Designing a minibinder for an Actinosynnema UspA protein

The target is a UspA domain-containing protein from Actinosynnema. Its site spans a beta strand, the loop leading into it and a neighboring helix.

Target sequence: MNIGAIVVGVDGSERCRKALAWAMDEAVAQGRPLHVVNAWELCDEGERVSRARSVALVERLLRQVCDGRDVVPEVVRHSVRGCASEVLSRRARGQAMLVLGEEGKVSASAPVVVAPAPRGPVD

Starting binder, 94 residues: MKKFSLELVEKKDYFSLRLYNKKGKLIGSVVLEKDTGLMSQSFAYGKGLKFLKPDISNNPEETIKDAIKKLKKEFKKFKKEDVDLDKLIEEALN

Structure prediction before any mutation:
């Protein structure tokens, strides 16, 4: 039986990094795969460079979020050419959840969750 | 009696090779992205997320074999048990 994934959209912002962290914790808690999606657009240097930048961005964010974590879910990376809203909507179709760092104009058949602000004591 | 099971999942954009314990809990996986050829390895027991640098641009079948080899190596390290992964893989592919 296929289990739906938690899908999270990332763009390199601090909000998206926090959304990735939240989505990873949720994926572990629910026992679901985590799909990390970056939508990229063609740059002047061509498709190979554009894709490489997206891959590097996603890898950097994952290294930051996974630092110090012993338990992680299955992670699938998607560096996809296209408009972010269309890419995220398409990737979330049939999945358990779409997580975003901030409210956006994404319409999806899966529940859309805007990751909450982190909680912590102020020292 | 089997202690572990292995599942090869093919999706449009990626392969996932998943290792489960006898209770059906995922304990590790290797994901191979078809478009980029990138590979990563996840452990639910610990050891976090690892990015793998295989030479996978040449042949998808060899890429899957390399992923299986790496998962087998990490599993032995993790469990210190001589599990017949070749038999488990064959069963999972059938």

Initially, the binder's sheet covers target residues Glu74 to His78, while a binder loop forms backbone hydrogen bonds with target Asp70. All structures here are modeled, so every effect on binding is a prediction, not a measurement.

1. What do the loop edit G46K and strand edit L49F do? Result: the candidate ranks about level with the parent, the best design so far. Phe49 keeps leucine's contacts with target Leu62, Cys66 and Val75 and adds Val72, while Lys46 loses glycine's backbone bond to target Asp70. The effects may cancel, and neither edit is kept.

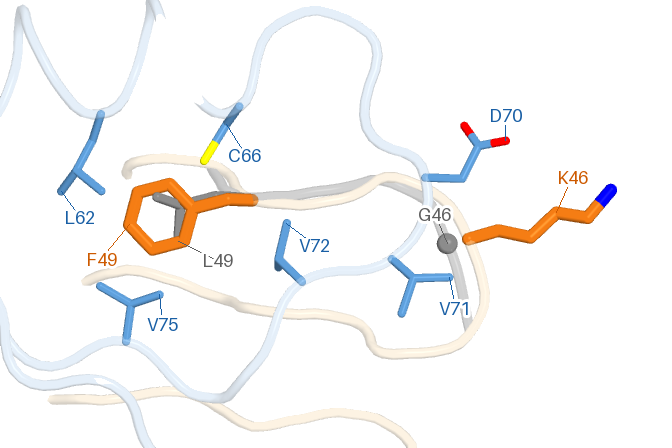
G46K and L49F near target Leu62, Cys66, Asp70 and Val72, with old side chains gray, new ones orange and target residues blue. Here and below, any dashes link polar atoms that lie close in one sampled model; the discussion ignores those that don't recur across predictions.

2. How do V31Y and L38K fare in the sheet? Result: they rank far lower. In the parent, Val31 rests against target Glu74 and Val76, and Leu38 against target Val55 and Arg77. The candidate has no reliable pose, but tyrosine may be too bulky, or lysine may repel the arginine.

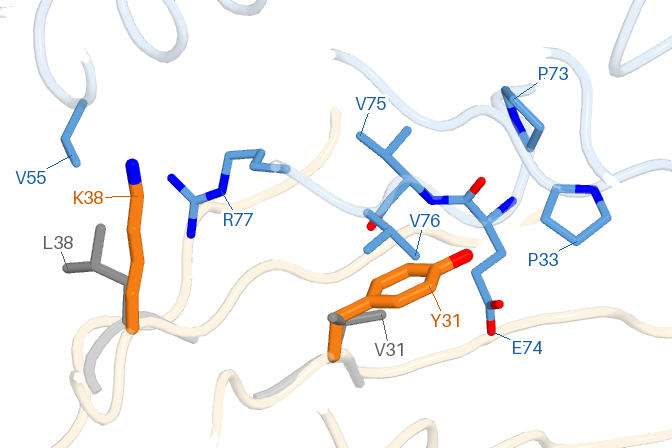
V31Y and L38K overlaid on the parent's pose, near target Val55, Glu74, Val76 and Arg77.

3. What about M39Q and S40M in the fourth strand? Result: predicted binding is essentially unchanged, so the parent stays. Gln39 replaces methionine's backbone bond to target Arg77 with side-chain hydrogen bonds and packing, while position 40 remains peripheral. The pose shifts, trading contacts that include binder Ser29's bond to target Glu74 for others.

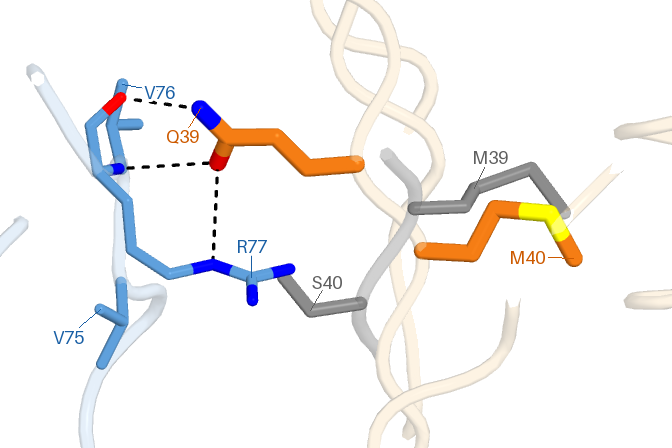
M39Q and S40M beside target Val75, Val76 and Arg77.

4. What follows from the sheet edits S16Q and E33D? Result: a large predicted loss. The parent's Ser16 hydrogen-bonds to target Glu74, and its Glu33 forms a salt bridge with target Arg77. Changing side-chain length could disturb either pairing, but the candidate cannot be placed with confidence.

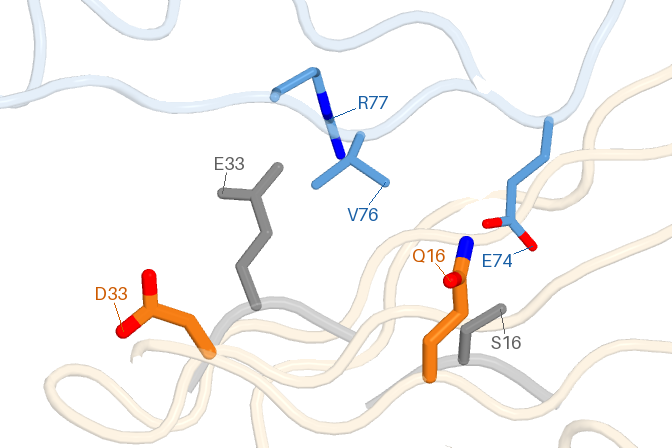
S16Q and E33D overlaid on the parent's pose, near target Glu74, Val76 and Arg77.

5. How does G46A do alongside F51Y? Result: the pair comes out behind in the prediction, with an uncertain pose. Binder Gly46 normally bonds to target Asp70, and Phe51 nestles among target Glu59, Leu62, Arg63 and Arg77. An added methyl might strain the loop, or the hydroxyl might fit poorly.

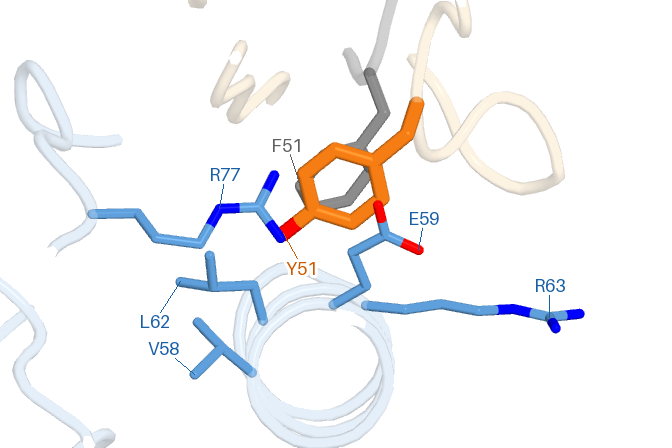
F51Y among target Glu59, Leu62, Arg63 and Arg77.

6. What happens with Y14Q and F43A in the sheet? Result: they are predicted to diminish binding sharply. In the parent, Tyr14 lies across target His35, Val76 and His78, and Phe43's backbone pairs with target Val72. No dependable pose emerges, perhaps because the rings provide packing or structural support.

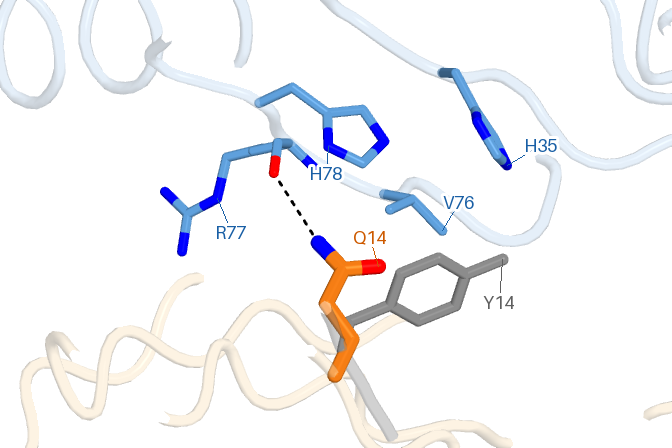
Y14Q near target His35, Val76 and His78.

7. Where do L26F, in a loop, and D66V, in a helix, land? Result: the candidate ranks higher and becomes the parent. Leu26 only grazes target Glu74, whereas Phe26 packs against both Pro73 and Glu74, and binder Ser42 also gains packing there. The broad ring plausibly helps, though Val66, with no stable target contact, could contribute indirectly.

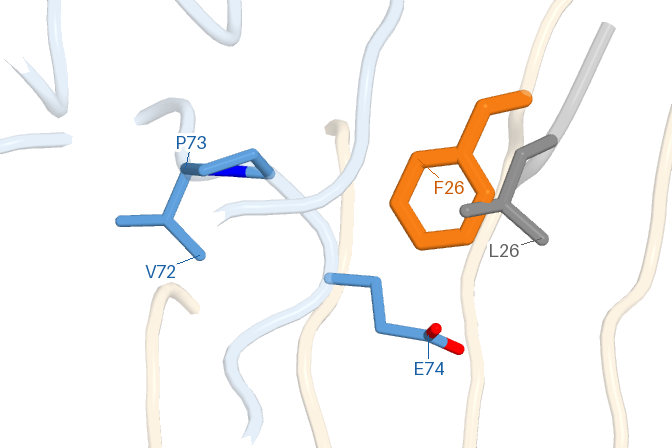
L26F beside target Val72, Pro73 and Glu74.

8. What is the effect of E7N and D13N? Result: a predicted loss. Binder position 7 makes no lasting contact either way. In the loop, Asp13's salt bridge to target Arg91 becomes a hydrogen bond from neutral Asn13, suggesting that the charge is useful.

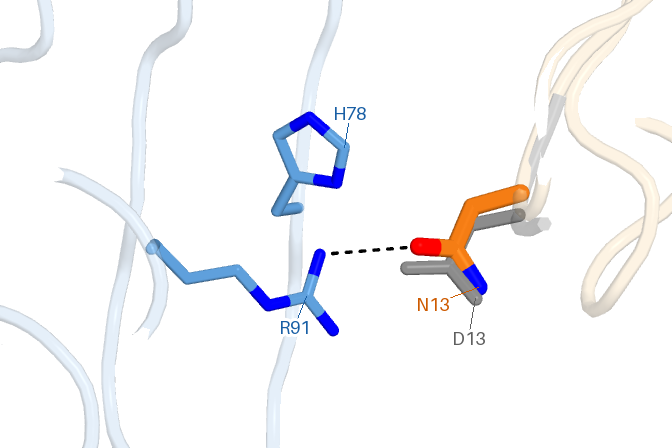
D13N near target His78 and Arg91.

9. How do Y14W and R18H perform in the second strand? Result: they rank far worse, leaving the pose unresolved. Tryptophan may crowd Tyr14's place on target His35, Val76 and His78. Histidine, shorter and mostly neutral, is unlikely to reproduce binder Arg18's salt bridge with target Glu74.

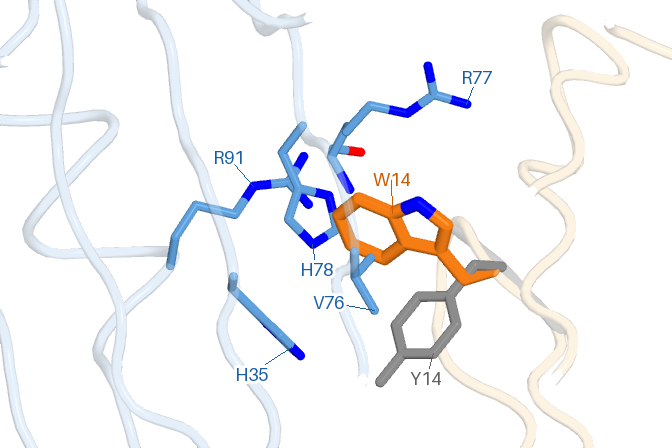
Y14W overlaid on the parent's pose, near target His35, Val76 and His78.

10. What comes of the sheet edits G28M and L38N? Result: they are predicted to boost binding, and both carry forward. Position 28 has no consistent target contact before or after, and Asn38 gives up leucine's packing on target Val55, merely brushing it and Arg77. These contacts do not explain the gain.

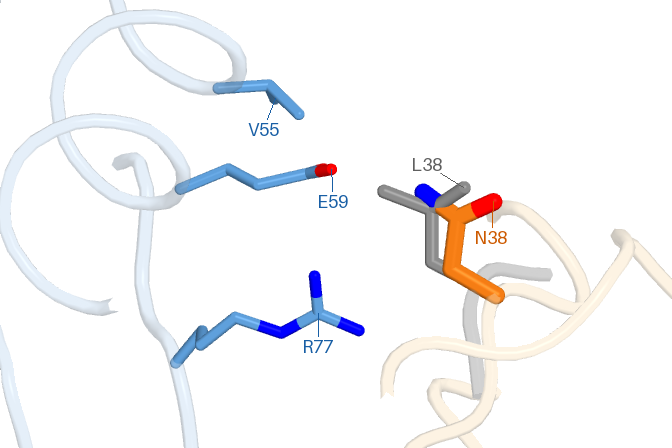
L38N near target Val55, Glu59 and Arg77.

11. What about S16K with F51W? Result: the candidate comes out far behind in the prediction, without a trustworthy pose. Lysine may be too long for Ser16's spot beside target Glu74, despite its complementary charge. Tryptophan may likewise overfill Phe51's space against the target helix.

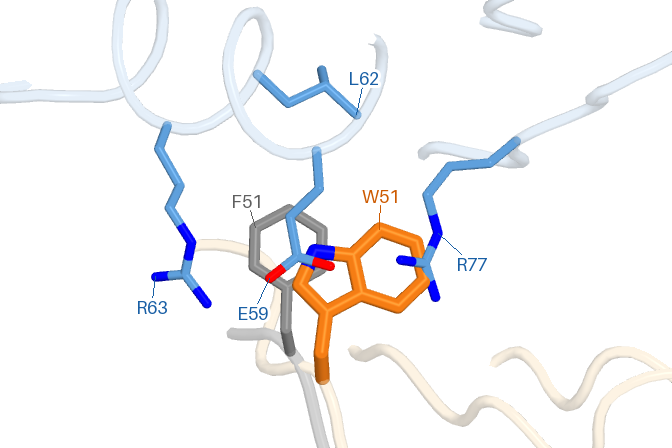
F51W overlaid on the parent's pose, among target Glu59, Leu62, Arg63 and Arg77.

12. How does D13N fare with the loop edit K47A? Result: the pair ranks far lower. Binder position 13 switches its hydrogen bond from target His78 to Arg91. Backbone bonds from binder positions 47 and 43 to target Asp70 and Val72 disappear, which may explain why this loss exceeds that of candidate 8.

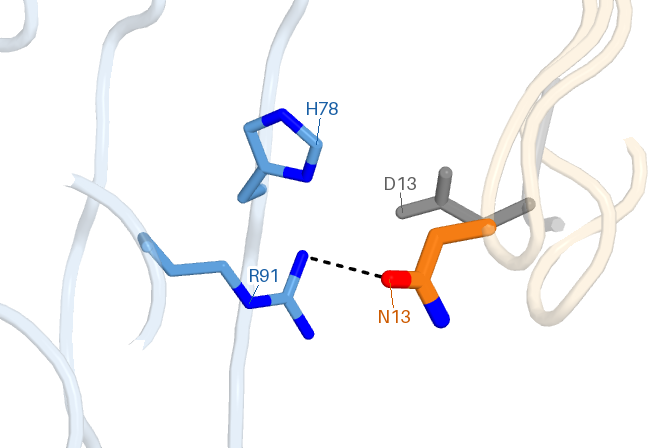
D13N beside target His78 and Arg91.

13. What do F43I and the nearby loop edit Y45D bring? Result: they are predicted to diminish binding. Ile43 loses the backbone bond to target Val72, showing that side-chain edits can alter backbone pairing. Asp45, like the tyrosine before it, only skims target Asp70, but their like charges may repel.

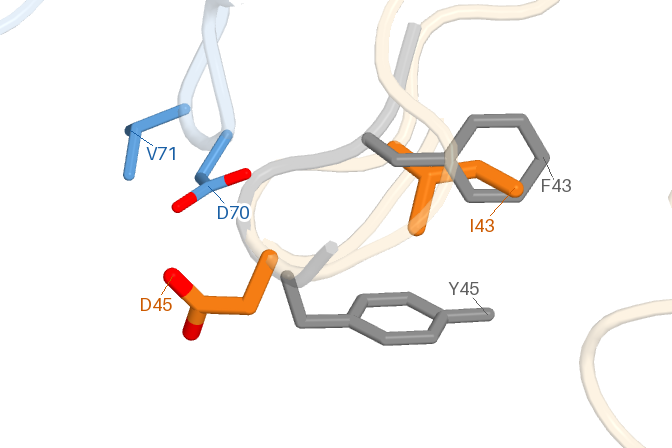
F43I and Y45D near target Asp70 and Val71.

14. And what of E7R with F43R? Result: this candidate ranks worse. Binder position 7 loses a faint contact with target Asn2, and Arg43 drops the backbone bond to target Val72. Phenylalanine may help hold this strand in position.

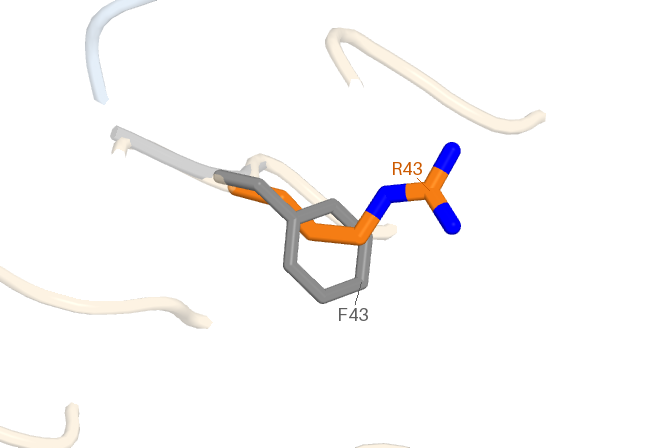
F43R, with no target residue close enough to draw.

15. How do L32Y and E33D do in the third strand? Result: a large predicted gain makes this the parent. The contacts do not account for it. Tyr32, like leucine, has no steady hold on the target, and Asp33 loses the salt bridge to target Arg77. Binder Met39's bond to that arginine and Phe51's packing on target Leu62 also go. Since E33D is tolerated here, S16Q is the likelier problem in candidate 4, though the parents differ.

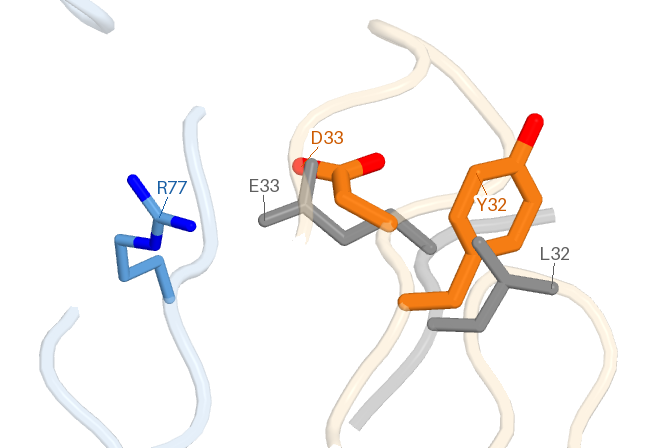
L32Y and E33D with target Arg77.

16. What happens with F43M and G46P? Result: the candidate ranks far worse. Both positions lose their backbone bonds, to target Val72 and Asp70 respectively, and bonds from binder Ser42 to target Pro73 and binder Gly48 to target Asp70 also break. New packing elsewhere does not compensate. Proline, rigid and lacking an amide hydrogen, may distort the loop.

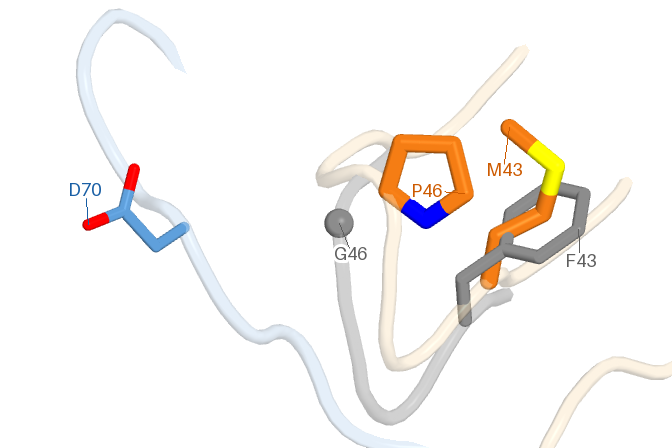
F43M and G46P near target Asp70.

The best design is candidate 15, carrying L26F, G28M, L32Y, E33D, L38N and D66V. It ranks far better than the start, with a confidently predicted interface.

Final sequence: MKKFSLELVEKKDYFSLRLYNKKGKFIMSVVYDKDTGNMSQSFAYGKGLKFLKPDISNNPEETIKVAIKKLKKEFKKFKKEDVDLDKLIEEALN

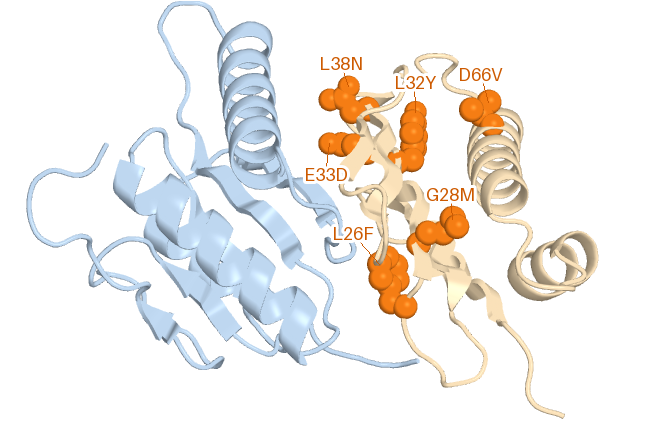
The final complex, with the target pale blue, the binder pale orange and side chains that differ from the start as orange spheres.

What does this target want? The predictions favor surrounding target Glu74 with small hydrogen-bonding serines at binder positions 16 and 29, a positive Arg18, a compact Val31 and an aromatic Phe26. They also favor binder Tyr14 across target His35, Val76 and His78, an acidic Asp13 near target Arg91, and hydrophobic side chains at binder positions 49 and 51 against the target helix.

Bonds to the target backbone appear important too, so the predictions favor keeping binder Ser42, Phe43 and the Gly46 to Gly48 loop. A salt bridge to target Arg77 looks dispensable. They disfavor candidates that enlarge binder positions 16, 31 or 51, replace Tyr14 or Phe43, or put proline in that loop, although the paired edits leave each individual preference an inference.